Student: The target is a DUF4305 domain-containing protein from Bacillaceae: MRTSPFFMSGLYTVMGVLFTWLAIHYSSEYGVTGIWTLITMLVATFDFANAIKYYRLHRHIKKYKK
The starting design is a 91-residue minibinder: NEEEEEEEEAEYIIQILVLIIQFIIIIAPQTKSKKVKRKLKKLLKELKKILKDLAKKTESEEAKEQAEGALEILDIVLEELEKEIEEAESQ

Predicted complex (target, then binder):
Amino acid sequence: MRTSPFFMSGLYTVMGVLFTWLAIHYSSEYGVTGIWTLITMLVATFDFANAIKYYRLHRHIKKYKK
Amino acid sequence: NEEEEEEEEAEYIIQILVLIIQFIIIIAPQTKSKKVKRKLKKLLKELKKILKDLAKKTESEEAKEQAEGALEILDIVLEELEKEIEEAESQ
């Protein structure tokens, strides 16, 4: 059984939420423009972007591309 | 050894490495030890090398884009870790 795009989408969504929570926490500790706040925001964005990509891939795979 | 099936394993390994890198990014700002930060920096550099190699081997465009995105974030994290280590050594 291969890696499901839907599972990967869910995984990245969870990671994106976690990093968003971390960014909020780091915003109060390091400031909104603190470097770790910015890094966690970038990772959250990366995670959400991948979640969207895998979700769209899941919907397009209904033809069994693999 | 026998890494003949690297095409499929490369895709899985890229996904795993991206996840591991994210966990290290969680840990990196929480440690106060210079020694741990240096170890994390070294580990991220090794993961960066491995991820670059896997990105070249995989033919999956999704995995390749994932690896490239993670590499960009890795560069930023490595730069910040280096600055933090230097600041800790100076202070």
How does it sit on the target?

Tutor: Every structure and outcome here is computed, with none measured experimentally. The binder uses helices 1 and 3. In helix 1, V18, L19, F23 and I26 cover a largely hydrophobic surface, while Q22 hydrogen-bonds to target D47. In helix 3, I73 rests against target V43 and F46, E65 pairs with target K53, and E80 and E84 meet target W36.

Student: With Q15->W, F23->N, P29->M and E84->K in the binder, is binding tightened or loosened?

Tutor: Greatly loosened, by the look of the prediction. The original residues touch target M8, M15, Y26, Y30 and W36. The mutant cannot be placed reliably, so no new contacts explain the loss.

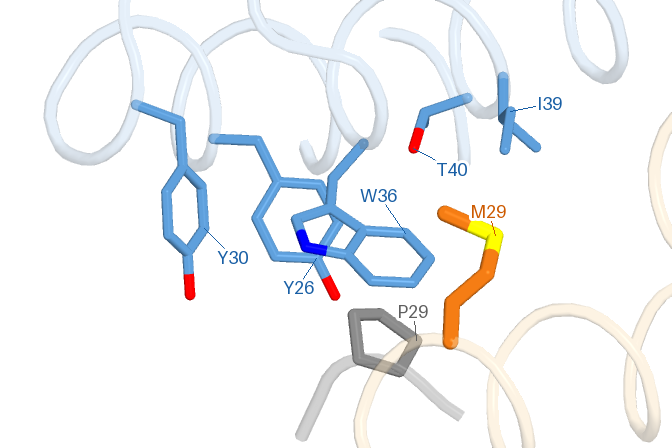
Binder P29->M near target Y26, Y30 and W36, with the old side chain gray, the new one orange and target residues blue. In every panel, a dashed line is a polar contact in that particular model; the text goes by what most predictions agree on, which may be fewer bonds.

Student: Suppose I say Q15->N, K56->S, E62->D and Q66->I would impair recognition. True?

Tutor: Not true; predicted recognition improves. N15 keeps target M8 and takes over the hydrogen bonds to target Y12 and Y54 from Q66, while I66 lies against target N50 and Y54. D62 trades target L57 for a salt bridge with target K53, and binder E11 gains a hydrogen bond to target Y54. Position 56 makes no lasting contact. The rearranged polar network may explain the gain, and this mutant becomes the reference, the design we build on.

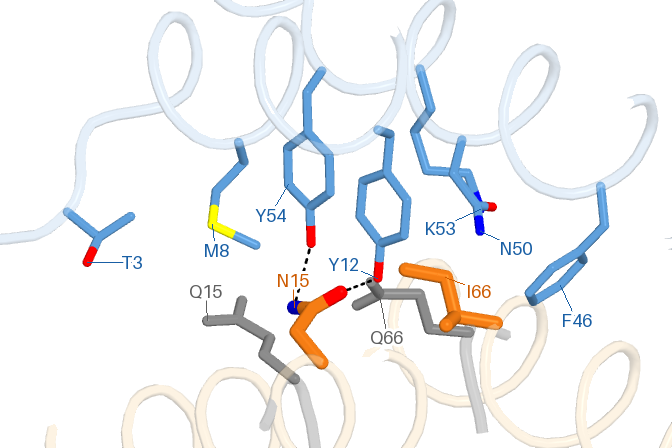
Binder Q66->I and Q15->N near target M8, Y12, N50 and Y54.

Student: If the binder carried Y12->D and Q30->E, would binding get stronger?

Tutor: Yes, it is predicted to. The old residues only graze target T3 and Y26; now D12 hydrogen-bonds to the first and E30 to the second. Carboxylates are good partners for hydroxyl groups, which plausibly helps. Both substitutions join the reference.

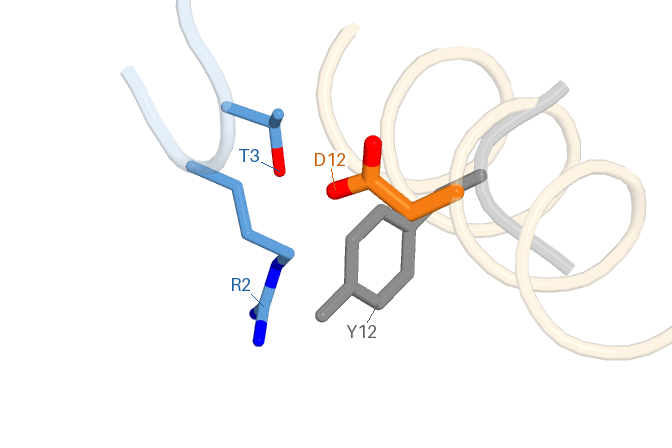
Binder Y12->D beside target R2 and T3.

Student: What's the likely effect of I25->M and E30->Y?

Tutor: A loss in predicted binding. I25 rests on target F19, whereas M25 only brushes target W36 and V43. Y30 leans on target Y26 but hydrogen-bonds to target H25 instead. Looser packing or the exchanged bond could be responsible, and the reference stands.

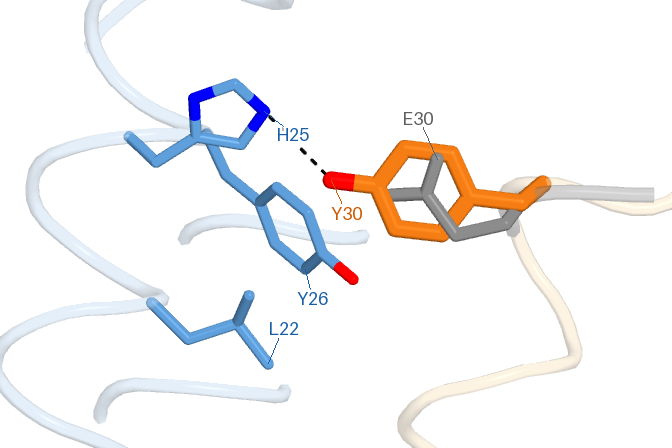
Binder E30->Y near target L22, H25 and Y26.

Student: Does the mutant with Q22->W, E30->Y and G69->M enhance binding?

Tutor: No, modelled binding falls sharply. W22 keeps the glutamine's partners, including target D47, and both it and M69 press against target F46. Y30 again bonds to target H25, and binder I66 loses target K53. The contacts hardly explain so large a drop, though crowding is possible.

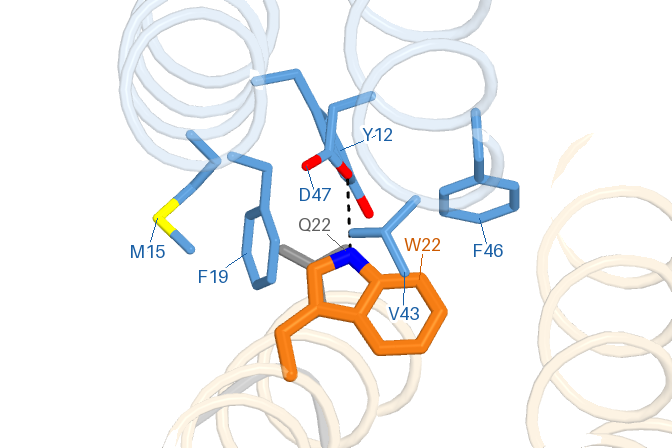
Binder Q22->W among target M15, F19, V43, F46 and D47.

Student: With N15->G and I76->V, is binding tightened or loosened?

Tutor: Loosened, the prediction suggests. G15 bonds to target Y12 through its backbone but gives up target M8 and Y54. V76 still touches target I39, so the missing asparagine side chain seems the likelier cause.

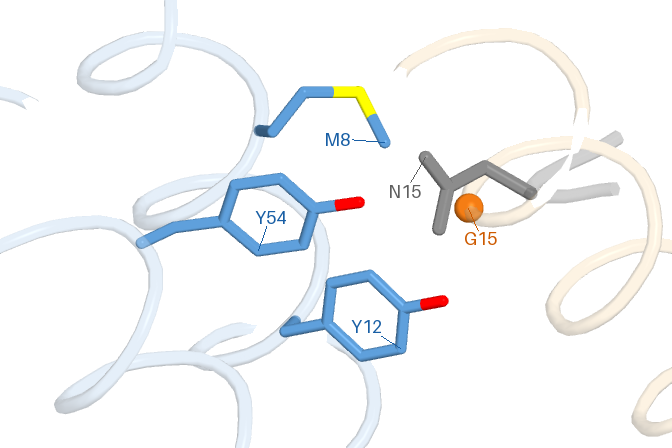
Binder N15->G near target M8, Y12 and Y54.

Student: E11->A, D12->E, I73->E and E80->D would impair recognition. True?

Tutor: True, and severely so in the prediction. No dependable bound arrangement emerges. Alanine cannot reproduce the side-chain bond from E11 to target Y54, and E73 would bring a charge against hydrophobic target V43 and F46, but these explanations are inferences.

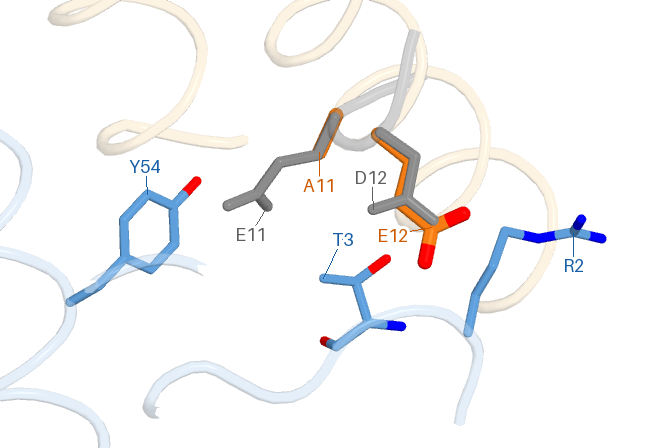
Binder D12->E and E11->A, laid onto the reference's pose, near target R2, T3 and Y54.

Student: If the binder carried L19->F and P29->A, would binding get stronger?

Tutor: Yes, stronger binding is expected. Binder L19 touches target M15, whereas the phenylalanine also reaches target M8, L11 and Y12, probably filling that hydrophobic patch better. A29 keeps the proline's contacts with target Y26 and W36. Both substitutions enter the reference.

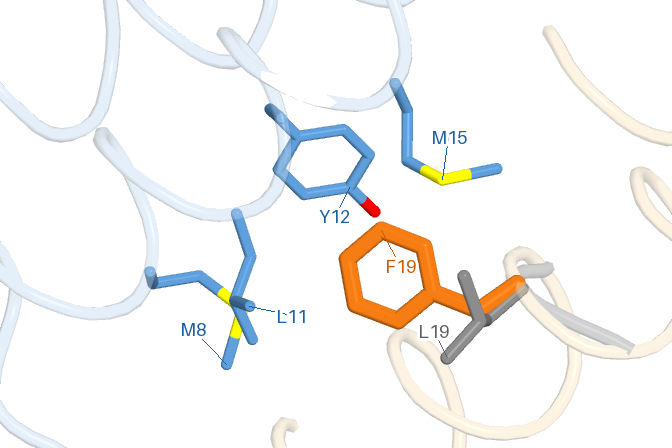
Binder L19->F among target M8, L11, Y12 and M15.

Student: What's the likely effect of N15->R and E80->Q?

Tutor: A large loss in computed binding. R15 keeps target M8 and Y54 but loses target Y12, and binder E11 lets go of target Y54. Q80 still touches target I35 and W36, which suggests the long arginine is upsetting the polar network.

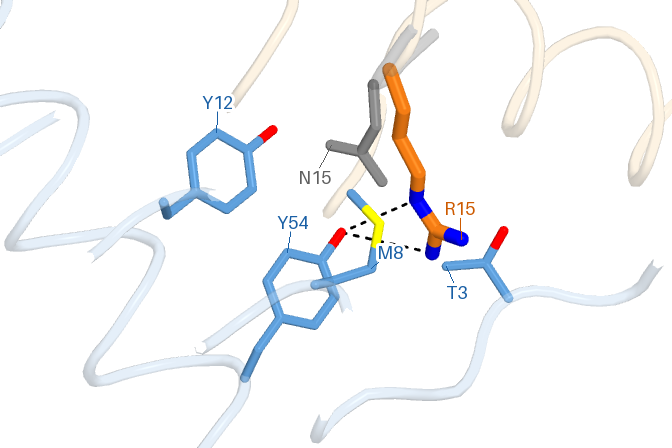
Binder N15->R near target M8, Y12 and Y54.

Student: Does combining D12->L, A70->G, V77->A and E80->A enhance binding?

Tutor: No, it reduces predicted binding. L12 forfeits the hydrogen bonds to target T3. The smaller G70 and A77 now only skim target F46 and I39, respectively, while A80 keeps target I35 and W36. The cost cannot be assigned to one substitution.

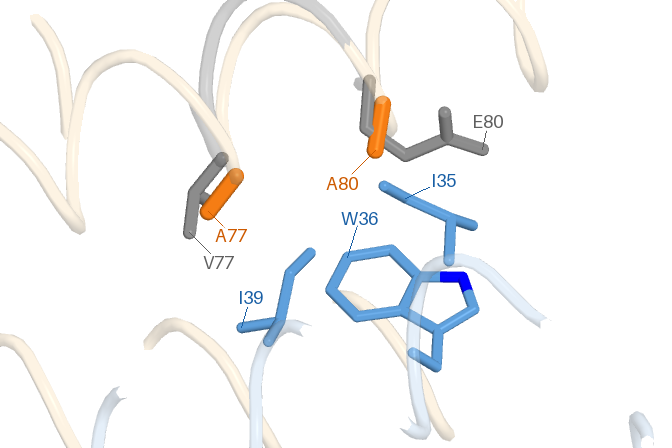
Binder E80->A and V77->A beside target I35, W36 and I39.

Student: With E8->V, N15->S, Q22->R and I66->E, is binding tightened or loosened?

Tutor: Much loosened, as modelled. R22 forms a salt bridge with target D47, and E66 trades target N50 and Y54 for a hydrogen bond to target Y12. However, S15 loses both tyrosine bonds, V8 scarcely reaches target R2, and binder E11 loses target Y54. The new charge pair apparently cannot compensate.

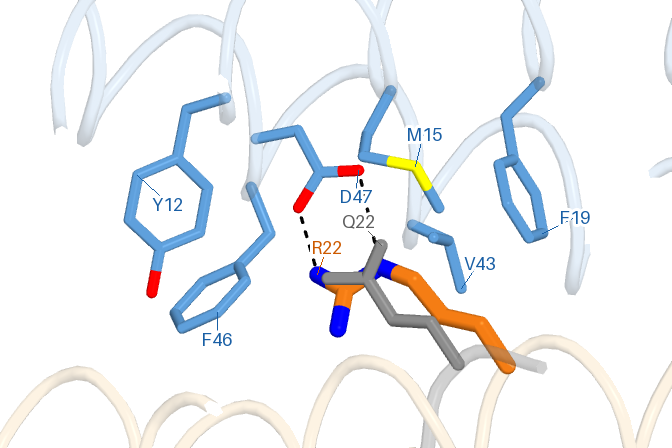
Binder Q22->R among target M15, F19, V43, F46 and D47.

Student: F19->L, K32->W and A70->Y would impair recognition. True?

Tutor: True, predicted recognition suffers badly. L19 keeps target L11 and M15 but loses target M8 and Y12, consistent with the ring being useful. Y70 adds hydrogen bonds to target D47, yet binder V18 loses target F46 and binder D62 loses its salt bridge, perhaps because of the added bulk. Loop position 32 has no stable contact either way.

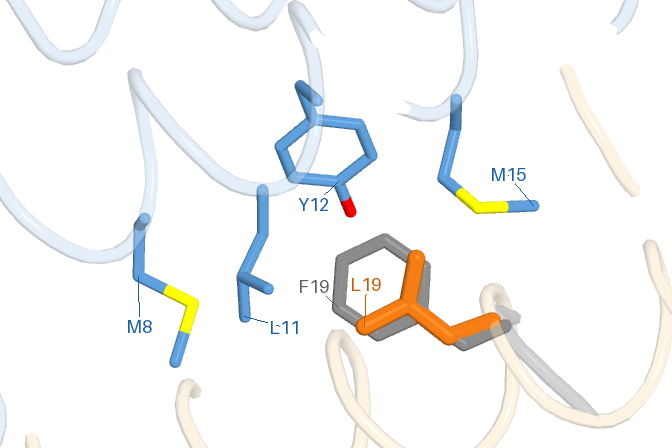
Binder F19->L among target M8, L11, Y12 and M15.

Student: If the binder carried N15->L, A29->Q, D62->S and E84->R, would binding get stronger?

Tutor: No, it is expected to weaken greatly. L15 touches the same neighbours as asparagine, but its side chain cannot hydrogen-bond. S62 loses the salt bridge to target K53, and R84 the hydrogen bond to target W36. These losses probably outweigh the new bond from Q29 to target T40.

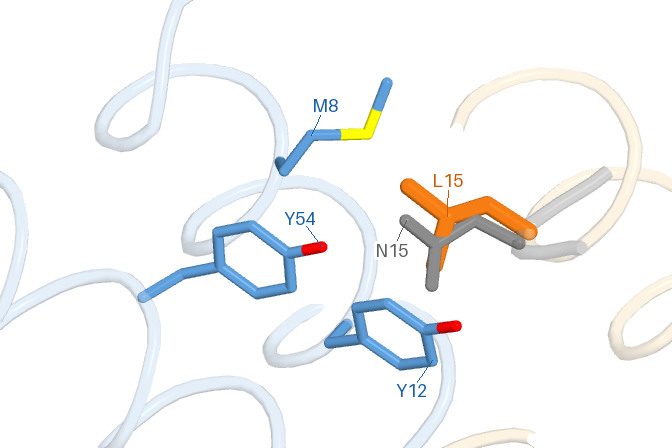
Binder N15->L near target M8, Y12 and Y54.

Student: What's the likely effect of I27->A and E79->A?

Tutor: No real change in predicted binding. Neither position engages the target consistently, before or after, and the reference stays as it is.

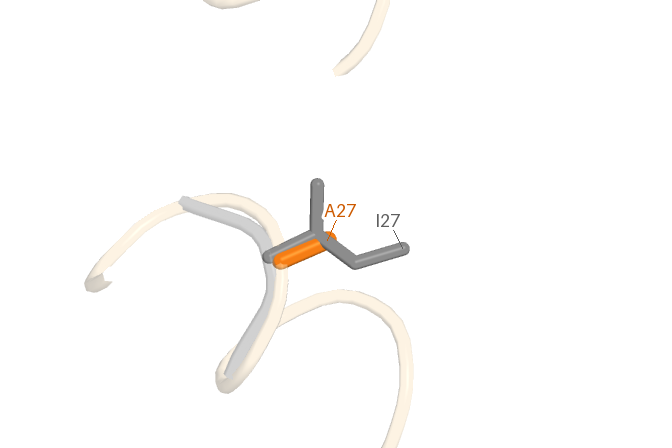
Binder I27->A, with no target residue close enough to draw.

Student: Does the mutant with I73->Y and E80->V enhance binding?

Tutor: No, computed binding is essentially unaltered. Y73 keeps target V43 and F46 and adds target L42, V80 keeps target I35 and W36, and binder I66 loses target N50. The substitutions seem tolerated because their packing survives, but neither is carried forward.

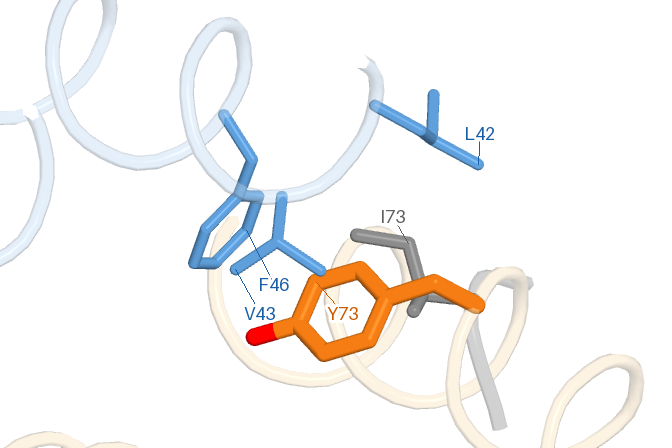
Binder I73->Y beside target L42, V43 and F46.

Student: With E6->A, A70->G and L78->V, is binding tightened or loosened?

Tutor: Tightened, going by the prediction. Positions 6 and 78 make no lasting target contact, and G70 only grazes target F46, where alanine sits against it. Binder I73 gains target L42, but the contacts do not clearly explain the improvement. This mutant becomes the reference.

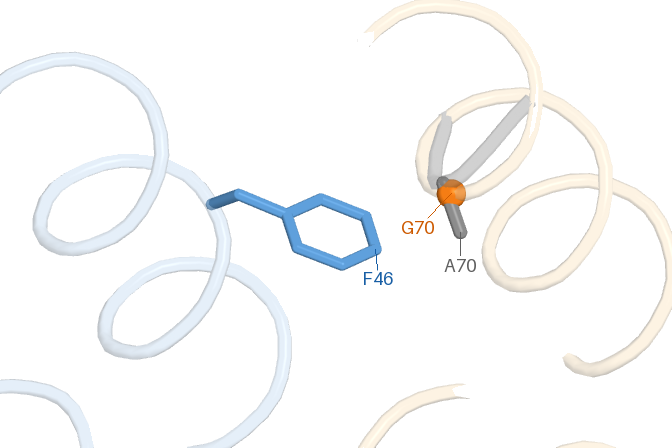
Binder A70->G beside target F46.

Student: Which design comes out best overall?

Tutor: That one, which is predicted to bind far better than the start. It carries E6->A, Y12->D, Q15->N, L19->F, P29->A, Q30->E, K56->S, E62->D, Q66->I, A70->G and L78->V.
Its sequence is: NEEEEAEEEAEDIINILVFIIQFIIIIAAETKSKKVKRKLKKLLKELKKILKDLASKTESEDAKEIAEGGLEILDIVVEELEKEIEEAESQ

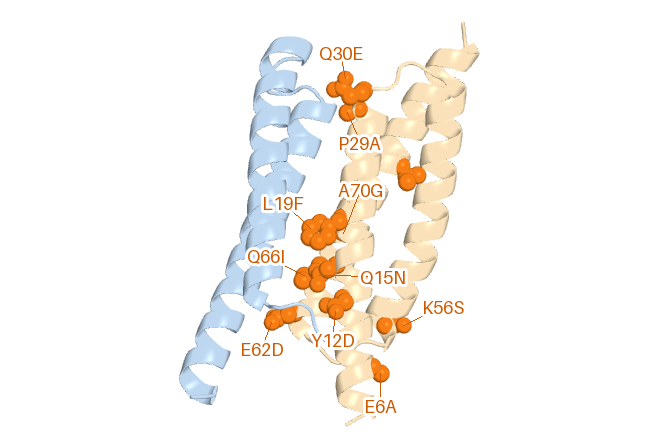
The whole final complex, with the target pale blue, the binder pale orange and side chains that differ from the start as orange spheres.

Student: So what does this target want from a binder?

Tutor: The predictions favor hydrophobic packing combined with well-placed polar groups, although the substitutions come in sets, so individual roles are inferred. On helix 1, they favor asparagine at 15 to bond with target Y12 and Y54, and phenylalanine at 19 to cover target M8, L11, Y12 and M15. Acidic residues at 11, 12 and 30 reach target Y54, T3 and Y26, while glutamine at 22 meets target D47.

On helix 3, they favor acids at 62 and 65 for target K53, isoleucine at 66 beside target Y54, and hydrophobic side chains at 73, 76 and 77 along target I39 to F46. Binder E84 bonds to target W36, while position 80 seems more permissive.

The predictions argue against replacing binder N15, shrinking binder F19, putting large residues at 22, 69 or 70, placing tyrosine at 30, or adding a charge at 73. They also disfavor most of the mutants that gain new contacts while giving up established hydrogen bonds.